The target is a peptidase C39-like domain-containing protein: MFAKATILISALLSATLAYPLFKQCDSAWGNNQLGTSSVTICKAGCLMSSMSMIINDCHKTIDGKASNPGTLNAWLRGHGGYVSGDLFVWGSVAPFGLSFVGFSSNDADIKNHFNQGHAVILNVNKGGHYVLMTGHSSSGYNAEVVKAGIYKRPAGCSSVLATVQSEAFLE

The starting binder is a nanobody: QVQLVESGGGLVQSGDSLRLSCTASGRISSFQNVGWYRQAPGKRRELVADIYVDGNTLYADSVKGRFTISRDNTKDTVYLQMNSLKPEDTAVYYCNAGTSAYPRQYWGKGTQVTVSS

Co-folded model of the target and the binder:
């Protein structure tokens, strides 16, 4: 039985997470009422929409349907996902296998969680916006980060950190 | 329009305690989070502590174990209990309230805390 030789190509990839992209204002859900408030998903649903992308990426269904801003919003309304109409409850998505780790305002701690493969939602632009963290550099982020909310993800999510793989060919 | 009014600042000695109060003109429970930032001369404004509508809290590393944030919805007030104060805690402390649904924030005018050595 001959030894197999395998050529390994070492690739040094930036740490990134590639989530499905859902537009807040998509006609399929954008005009739906956000929670029980007077505003729509299009107008004010960026945090909830970001959560729907994370849930979709981890292949978790919502009442048998794919996760998107429409299906998640409807589910949250019936499962304690909002307070005061449209204020998202960070722990409410635990049934989808997303364990809320907590918040951090320390840049190194945030990057460390991201590098572990946790889902990280950044609060940016003077605290006025929420965005998914998809990567970082040693010099920081593209926008000023105030704090982050962090989730440990379940097994089986599509978006994972790039890994460097090395194999050597044996003669 | 919501207004946030800070009180409780002052001049104290190293090792002393102070309690800051932030009272909202509207319902404090209508915000996703209410918290405290501080800014010392020549430095960036930094988050000190934050309390969320669901009870979750966040503390800057420099204040963990010394500061405690709490909320009283019946008085529409958020408190920052500051124990074991150090000269490095000298700053103007600002109350901030935010939402998860809008890119909207409200700021108080600030209260000075000065800790002498």
């Amino acid at each position: 039985m001959f030894a197999k030789a395998t050529i390994l190509i070492s690739a040094l990839l930036s740490a990134t997470l590639a989530y499905p992209l859902f537009k807040q204002c998509d006609s399929a859900w954008g005009n739906n009422q956000l929670g029980t408030s007077s505003v729509t998903i299009c107008k004010a649903g960026c945090l909830m929409s970001s959560m729907s992308m994370i849930i979709n990426d981890c292949h978790k269904t919502i009442d048998g349907k794919a996760s998107n801003p429409g299906t998640l919003n409807a589910w949250l309304r019936g499962h304690g996902g909002y307070v005061s109409g449209d204020l998202f409850v960070w722990g409410s998505v635990a049934p989808f296998g997303l364990s809320f780790v907590g918040f951090s305002s320390n840049d190194a701690d945030i990057k460390n969680h991201f590098n572990q493969g946790h889902a990280v939602i950044l609060n940016v632009n003077k605290g006025g916006h929420y965005v998914l963290m998809t990567g970082h550099s040693s010099s920081g982020y593209n926008a000023e980060v105030v704090k982050a909310g962090i989730y440990k993800r379940p097994a089986g999510c599509s978006s994972v950190l790039a890994t460097v793989q090395s194999e050597a060919f044996l003669e | 329009q919501v207004q946030l009014v800070e009180s409780g600042g002052g001049l104290v000695q190293s090792g002393d305690s102070l309690r800051l109060s932030c009272t909202a003109s509207g319902r404090i429970s209508s915000f996703q989070n209410v918290g405290w930032y501080r800014q010392a001369p020549g430095k960036r404004r930094e988050l000190v502590a934050d309390i969320y509508v669901d009870g979750n809290t966040l503390y800057a590393d420099s204040v963990k174990g010394r500061f405690t944030i709490s909320r009283d919805n019946t008085k529409d007030t958020v408190y920052l209990q500051m124990n074991s104060l150090k000269p490095e805690d000298t700053a103007v402390y600002y109350c901030n309230a935010g939402t998860s649904a809008y890119p909207r924030q409200y700021w108080g005018k600030g209260t000075q805390v000065t800790v002498s050595s």

The site combines strands carrying the target's F103, Y130 and K147, a loop running through V83 to W90, and a helical patch around K43. The binder's CDR2 lies against the strands and loop, CDR1 meets the same loop, and CDR3 reaches the helical patch. Numbering is sequential along each chain.

All structures and binding outcomes here are computed, and none comes from an assay. Each variant modifies the incumbent, the best design so far.

## Variant 1: Q32G and Y52L

Changing Q to G at position 32 and Y to L at position 52 is predicted to be highly detrimental to binding. Q32 had hydrogen-bonded to the backbone of target F88, while Y52 rested against target F103 and hydrogen-bonded to K147. The variant has no reliable pose, and the blame can't be divided.

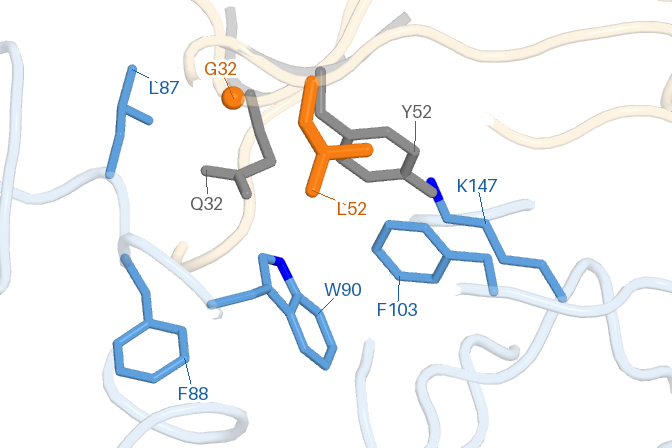
Y52L and Q32G near target F88, F103 and K147, with old side chains gray, new ones orange and target residues blue. Here and below, any dashes link polar atoms that lie close in one sampled model; the description keeps to bonds found in a majority of the models.

## Variant 2: N56G

The predicted outcome of N to G at position 56 is a loss of binding. Asparagine lies against the target's F100 and F103, whereas glycine makes no lasting contact. These aromatic rings seem to need a side chain covering them.

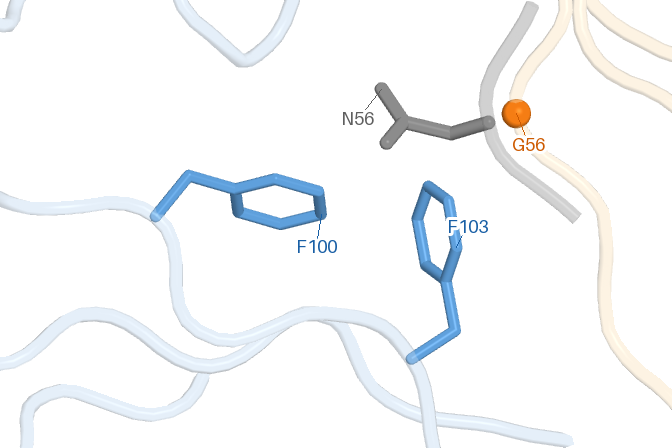
N56G beside target F100 and F103.

## Variant 3: L58I and A101S

With L to I at position 58 and A to S at position 101, the modelled interaction is essentially unaltered. Isoleucine keeps leucine's contacts with target F103, S105 and K147, dropping S104, and serine meets target A44 as alanine did. Neither conservative substitution is kept.

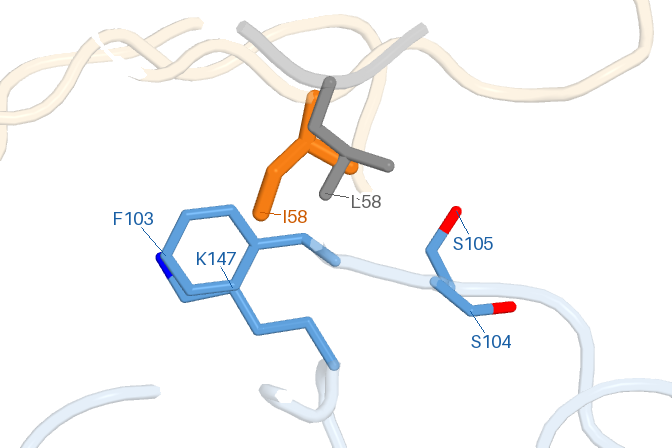
L58I beside target F103, S104, S105 and K147.

## Variant 4: Y59L

Here's the deal with Y to L at position 59: it is predicted to bind better, and becomes the incumbent. This CDR2 tyrosine only grazed target S105, and leucine has no consistent partner, so the contacts don't explain the gain.

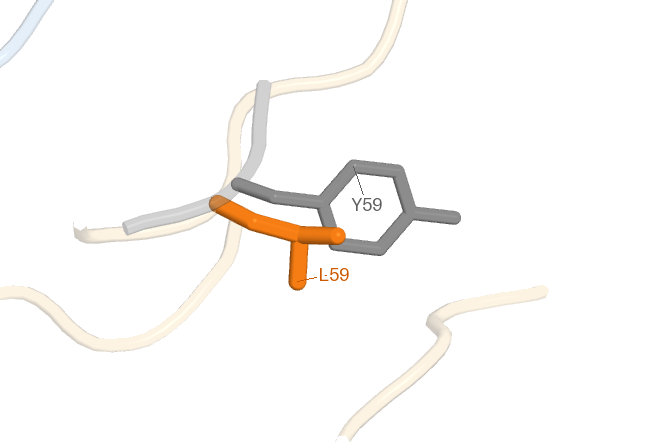
Y59L, with no target residue close enough to draw.

## Variant 5: S29L

With S to L at position 29, computed recognition of the target is about the same, and the incumbent stays. This CDR1 position keeps its hydrogen bond to target S84, plausibly because a backbone bond depends little on the side chain. Elsewhere, binder Q105 loses its bond to target K126, while binder Y52 gains packing against target K147.

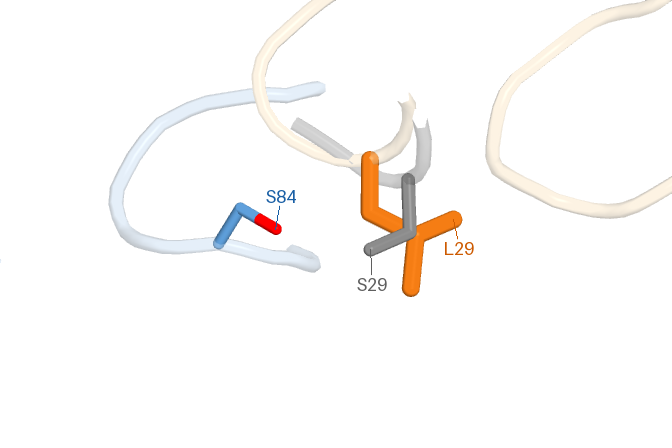
S29L beside target S84.

## Variant 6: T57I and T99L

Swapped into the incumbent, T to I at position 57 and T to L at position 99 boost predicted binding, and both carry forward. Before and after, position 57 in CDR2 merely brushes target F103, and position 99 in CDR3 has no stable contact. Neither offers a clear explanation or earns individual credit.

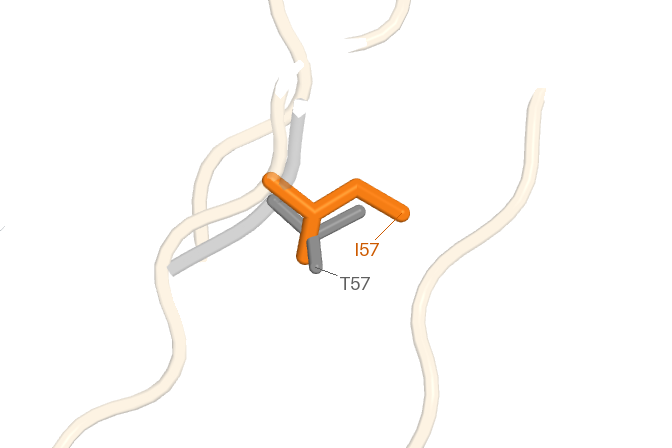
T57I, with no target residue within drawing range.

## Variant 7: D50H and S100N

Changing D to H at position 50 and S to N at position 100 is expected to be very damaging to binding, and no dependable pose emerges. Binder S100 only skimmed the target around D86, but binder D50 formed a salt bridge with target K147. Histidine lacks the negative charge, making it the likelier culprit.

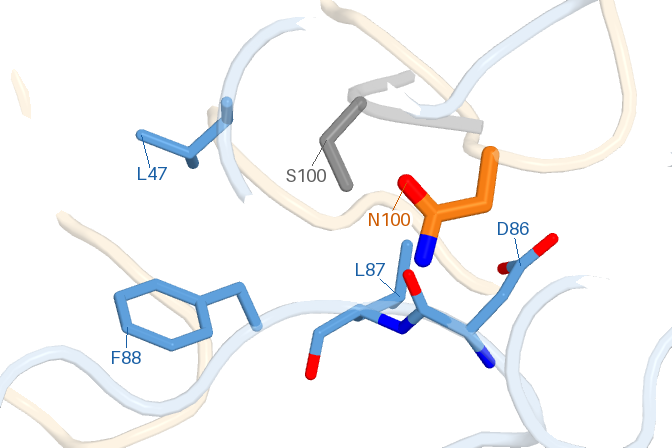
S100N laid onto the earlier design's pose, near target L47, D86, L87 and F88.

## Variant 8: Y52N and S100T

The outcome of Y to N at position 52 and S to T at position 100 is a large predicted loss of binding, with no trustworthy pose. In the incumbent, S100 makes only glancing contacts, while Y52 sits against target W90 and F103 and hydrogen-bonds to Y130 and K147. Asparagine is probably too short to replace that ring.

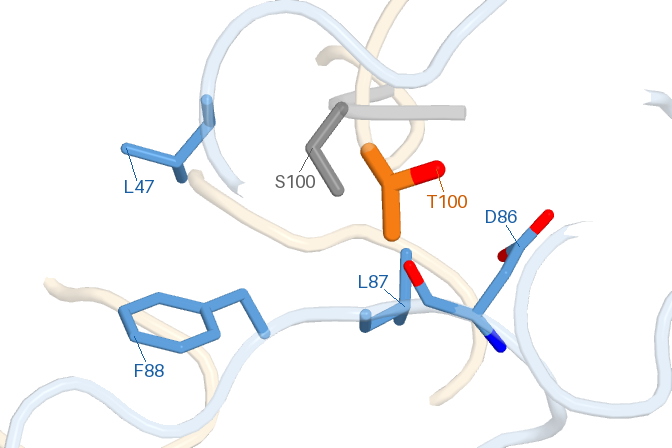
S100T laid onto the earlier design's pose, near target L47, D86, L87 and F88.

## Variant 9: L99T and A101Y

Once L to T at position 99 and A to Y at position 101 are introduced, the modelled interaction strengthens, giving a new incumbent. Position 99, back to its original threonine, still has no regular partner. Where alanine touched target D86, tyrosine reaches target V39 and K43, whose hydrocarbon portions suit an aromatic ring.

Binder S100 also gains a hydrogen bond to target D86. These gains may outweigh binder Q32 letting go of target L87 and F88, and binder Q105 losing a bond to target G127, though neither substitution is tested alone.

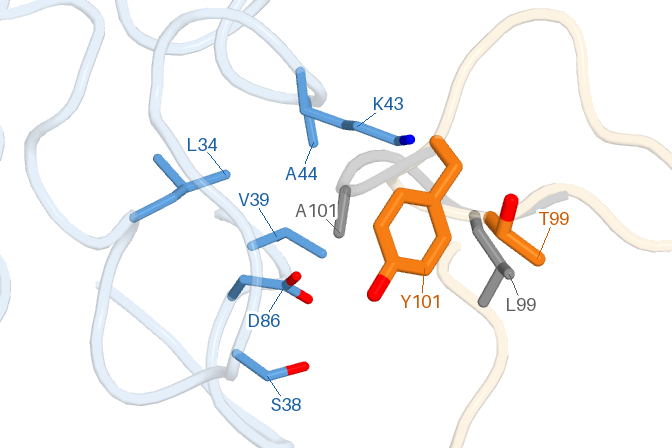
A101Y and L99T, with target V39, K43, A44 and D86.

## Variant 10: D50V

As for D to V at position 50, it is predicted to bind far worse, and can't be placed with confidence. Nonpolar valine cannot form the salt bridge to target K147. This lone substitution supports the idea that the charge pair also mattered in variant 7.

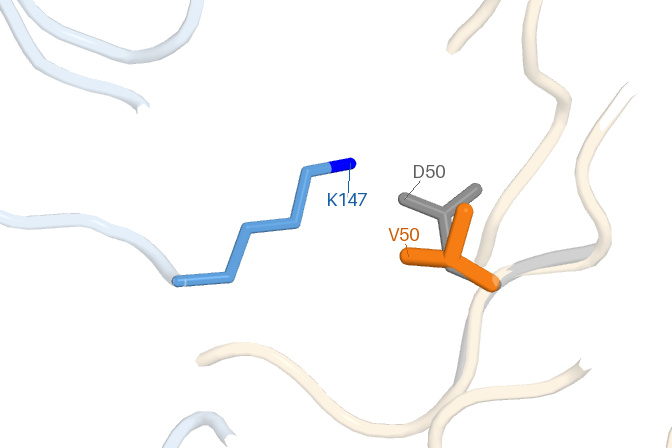
D50V laid onto the earlier design's pose, beside target K147.

## Variant 11: D54G and Y102L

With D to G at position 54 and Y to L at position 102, computed recognition is much poorer. D54 had touched target V89 and hydrogen-bonded to the backbone of W90, while binder Y102 lay against target G128 and H129. Neither replacement holds a contact, and binder Y52, S100 and Y101 lose interactions too, suggesting wider disruption.

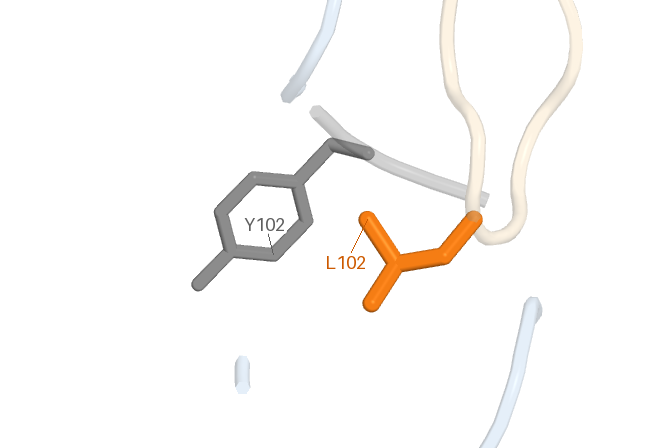
Y102L, with the old binder laid onto the new pose and no target residue near enough to draw.

## Variant 12: Y102M

Swapping Y to M at position 102 impairs predicted binding. Methionine does not maintain tyrosine's contacts with target G128 and H129. A flat ring probably fits this glycine and histidine surface better than a flexible chain.

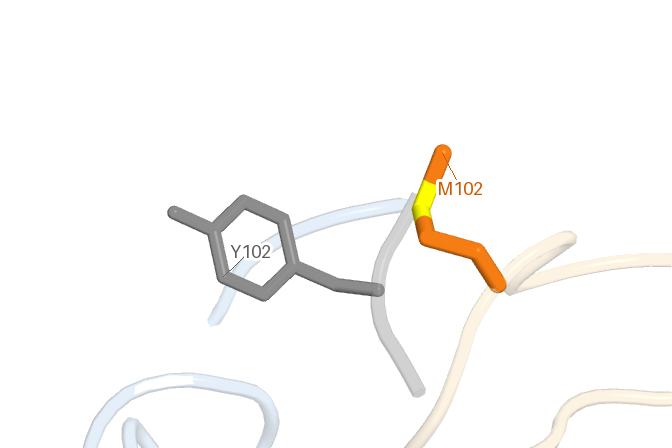
Y102M, with the old binder laid onto the new pose and no target residue in drawing range.

## Variant 13: Y101V and Y102G

Changing Y to V at position 101 and Y to G at position 102 is expected to be detrimental to binding. Valine touches target A44 instead of V39 and K43. Glycine gives up the packing on target G128 and H129, only brushing G127 and G128. Both seem to lack the reach of the CDR3 tyrosines.

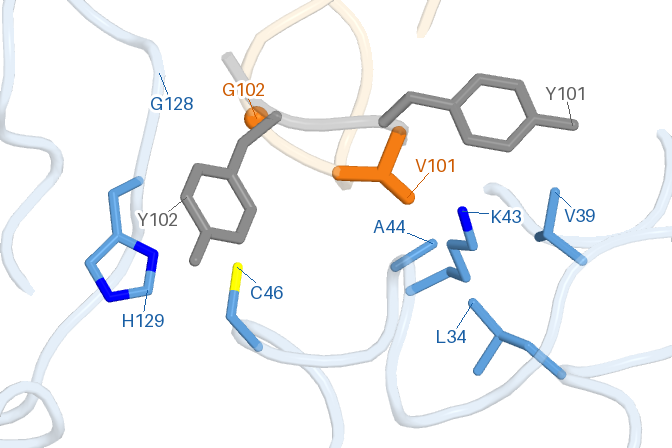
Y101V and Y102G, with target V39, K43, A44, G128 and H129.

## Variant 14: S30T and Y52R

The computed outcome of S to T at position 30 and Y to R at position 52 is a steep loss of binding, without a reliable pose. S30 only grazed target S84 and L87, so suspicion falls on arginine. It removes the ring from target W90 and F103 and would bring positive charge near K147.

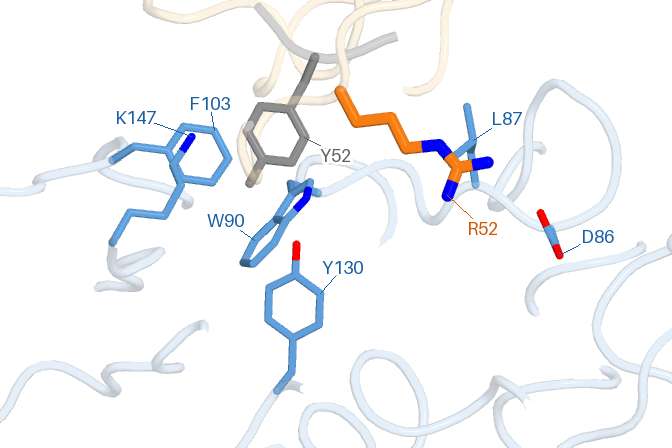
Y52R among target W90, F103, Y130 and K147.

## Variant 15: N56S

Once N to S at position 56 is introduced, the modelled interaction weakens sharply. The shorter serine still reaches target F103 but misses F100. Binder Y52 loses target W90 and Y130, and binder S100 loses target D86. Binder Q32 regains target L87 and F88, apparently too little to compensate.

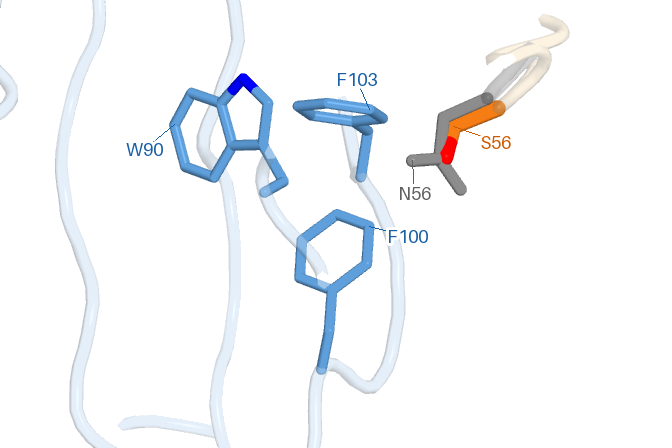
N56S near target W90, F100 and F103.

## Variant 16: D54G and L58F

Here's the deal with D to G at position 54 and L to F at position 58: predicted binding is far worse, and no convincing pose appears. Glycine removes the side chain that bonded to target W90's backbone. Phenylalanine may also crowd leucine's spot against target F103, S104, S105 and K147.

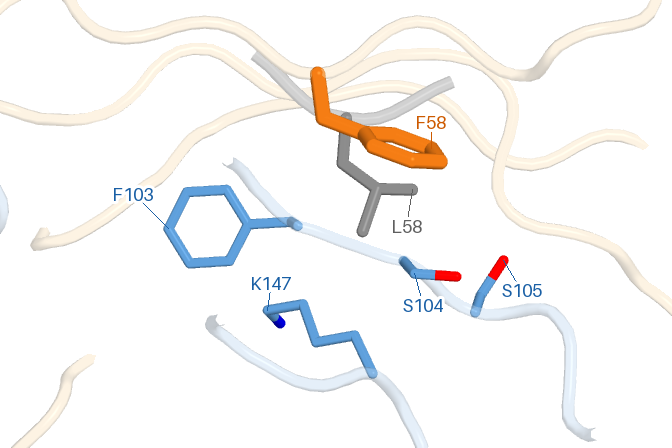
L58F beside target F103, S104, S105 and K147.

## Variant 17: S100T

With S to T at position 100, predicted recognition is essentially unchanged, so serine stays. Threonine trades the hydrogen bond to target D86 for light contact with K43, A44 and C46, while binder Q32 recovers target L87 and F88. This tolerance points to Y52N as the problem in variant 8, although the incumbent differed then.

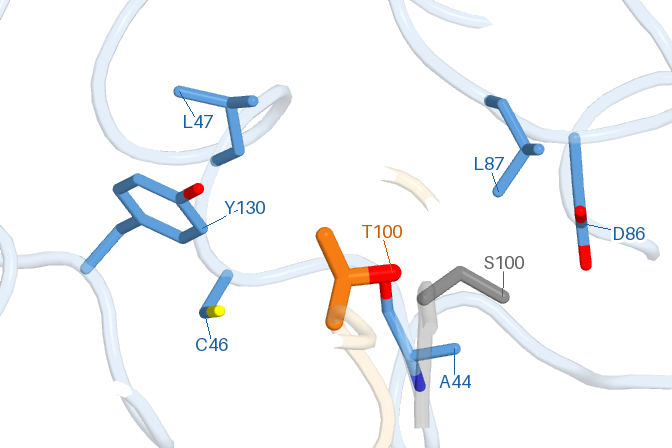
S100T near target A44, C46 and D86.

## What this target wants

The best design is variant 9, which carries T57I, Y59L and A101Y. Its modelled interface is confident, and it is predicted to bind far better than the starting binder.

Its sequence is: QVQLVESGGGLVQSGDSLRLSCTASGRISSFQNVGWYRQAPGKRRELVADIYVDGNILLADSVKGRFTISRDNTKDTVYLQMNSLKPEDTAVYYCNAGTSYYPRQYWGKGTQVTVSS

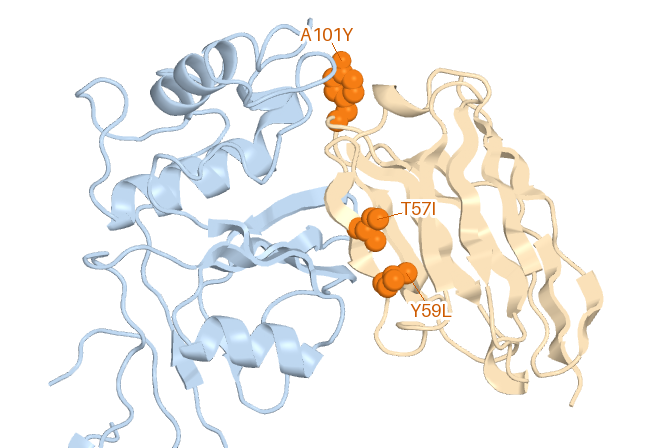
The final complex, with the target pale blue, the binder pale orange and side chains that differ from the start as orange spheres.

The predictions favor a conserved CDR2 core in the binder. That means a negative charge at 50 for target K147, and tyrosine at 52 to pack against target W90 and F103 while hydrogen-bonding to Y130 and K147. Asparagine at 56 covers target F100 and F103, and leucine or isoleucine suits binder position 58. Aspartate at 54 appears useful for bonding to the target's backbone, though it is never changed alone.

In CDR3, they favor tyrosine at 101 for target V39 and K43, and at 102 for target G128 and H129. Binder I57 and L59 accompany gains that the contacts don't explain, while positions 29 and 100 tolerate leucine and threonine, respectively. The substitutions to avoid, on these predictions, are those that remove the charge at 50, shorten 54 or 56, or strip the rings from 52, 101 or 102.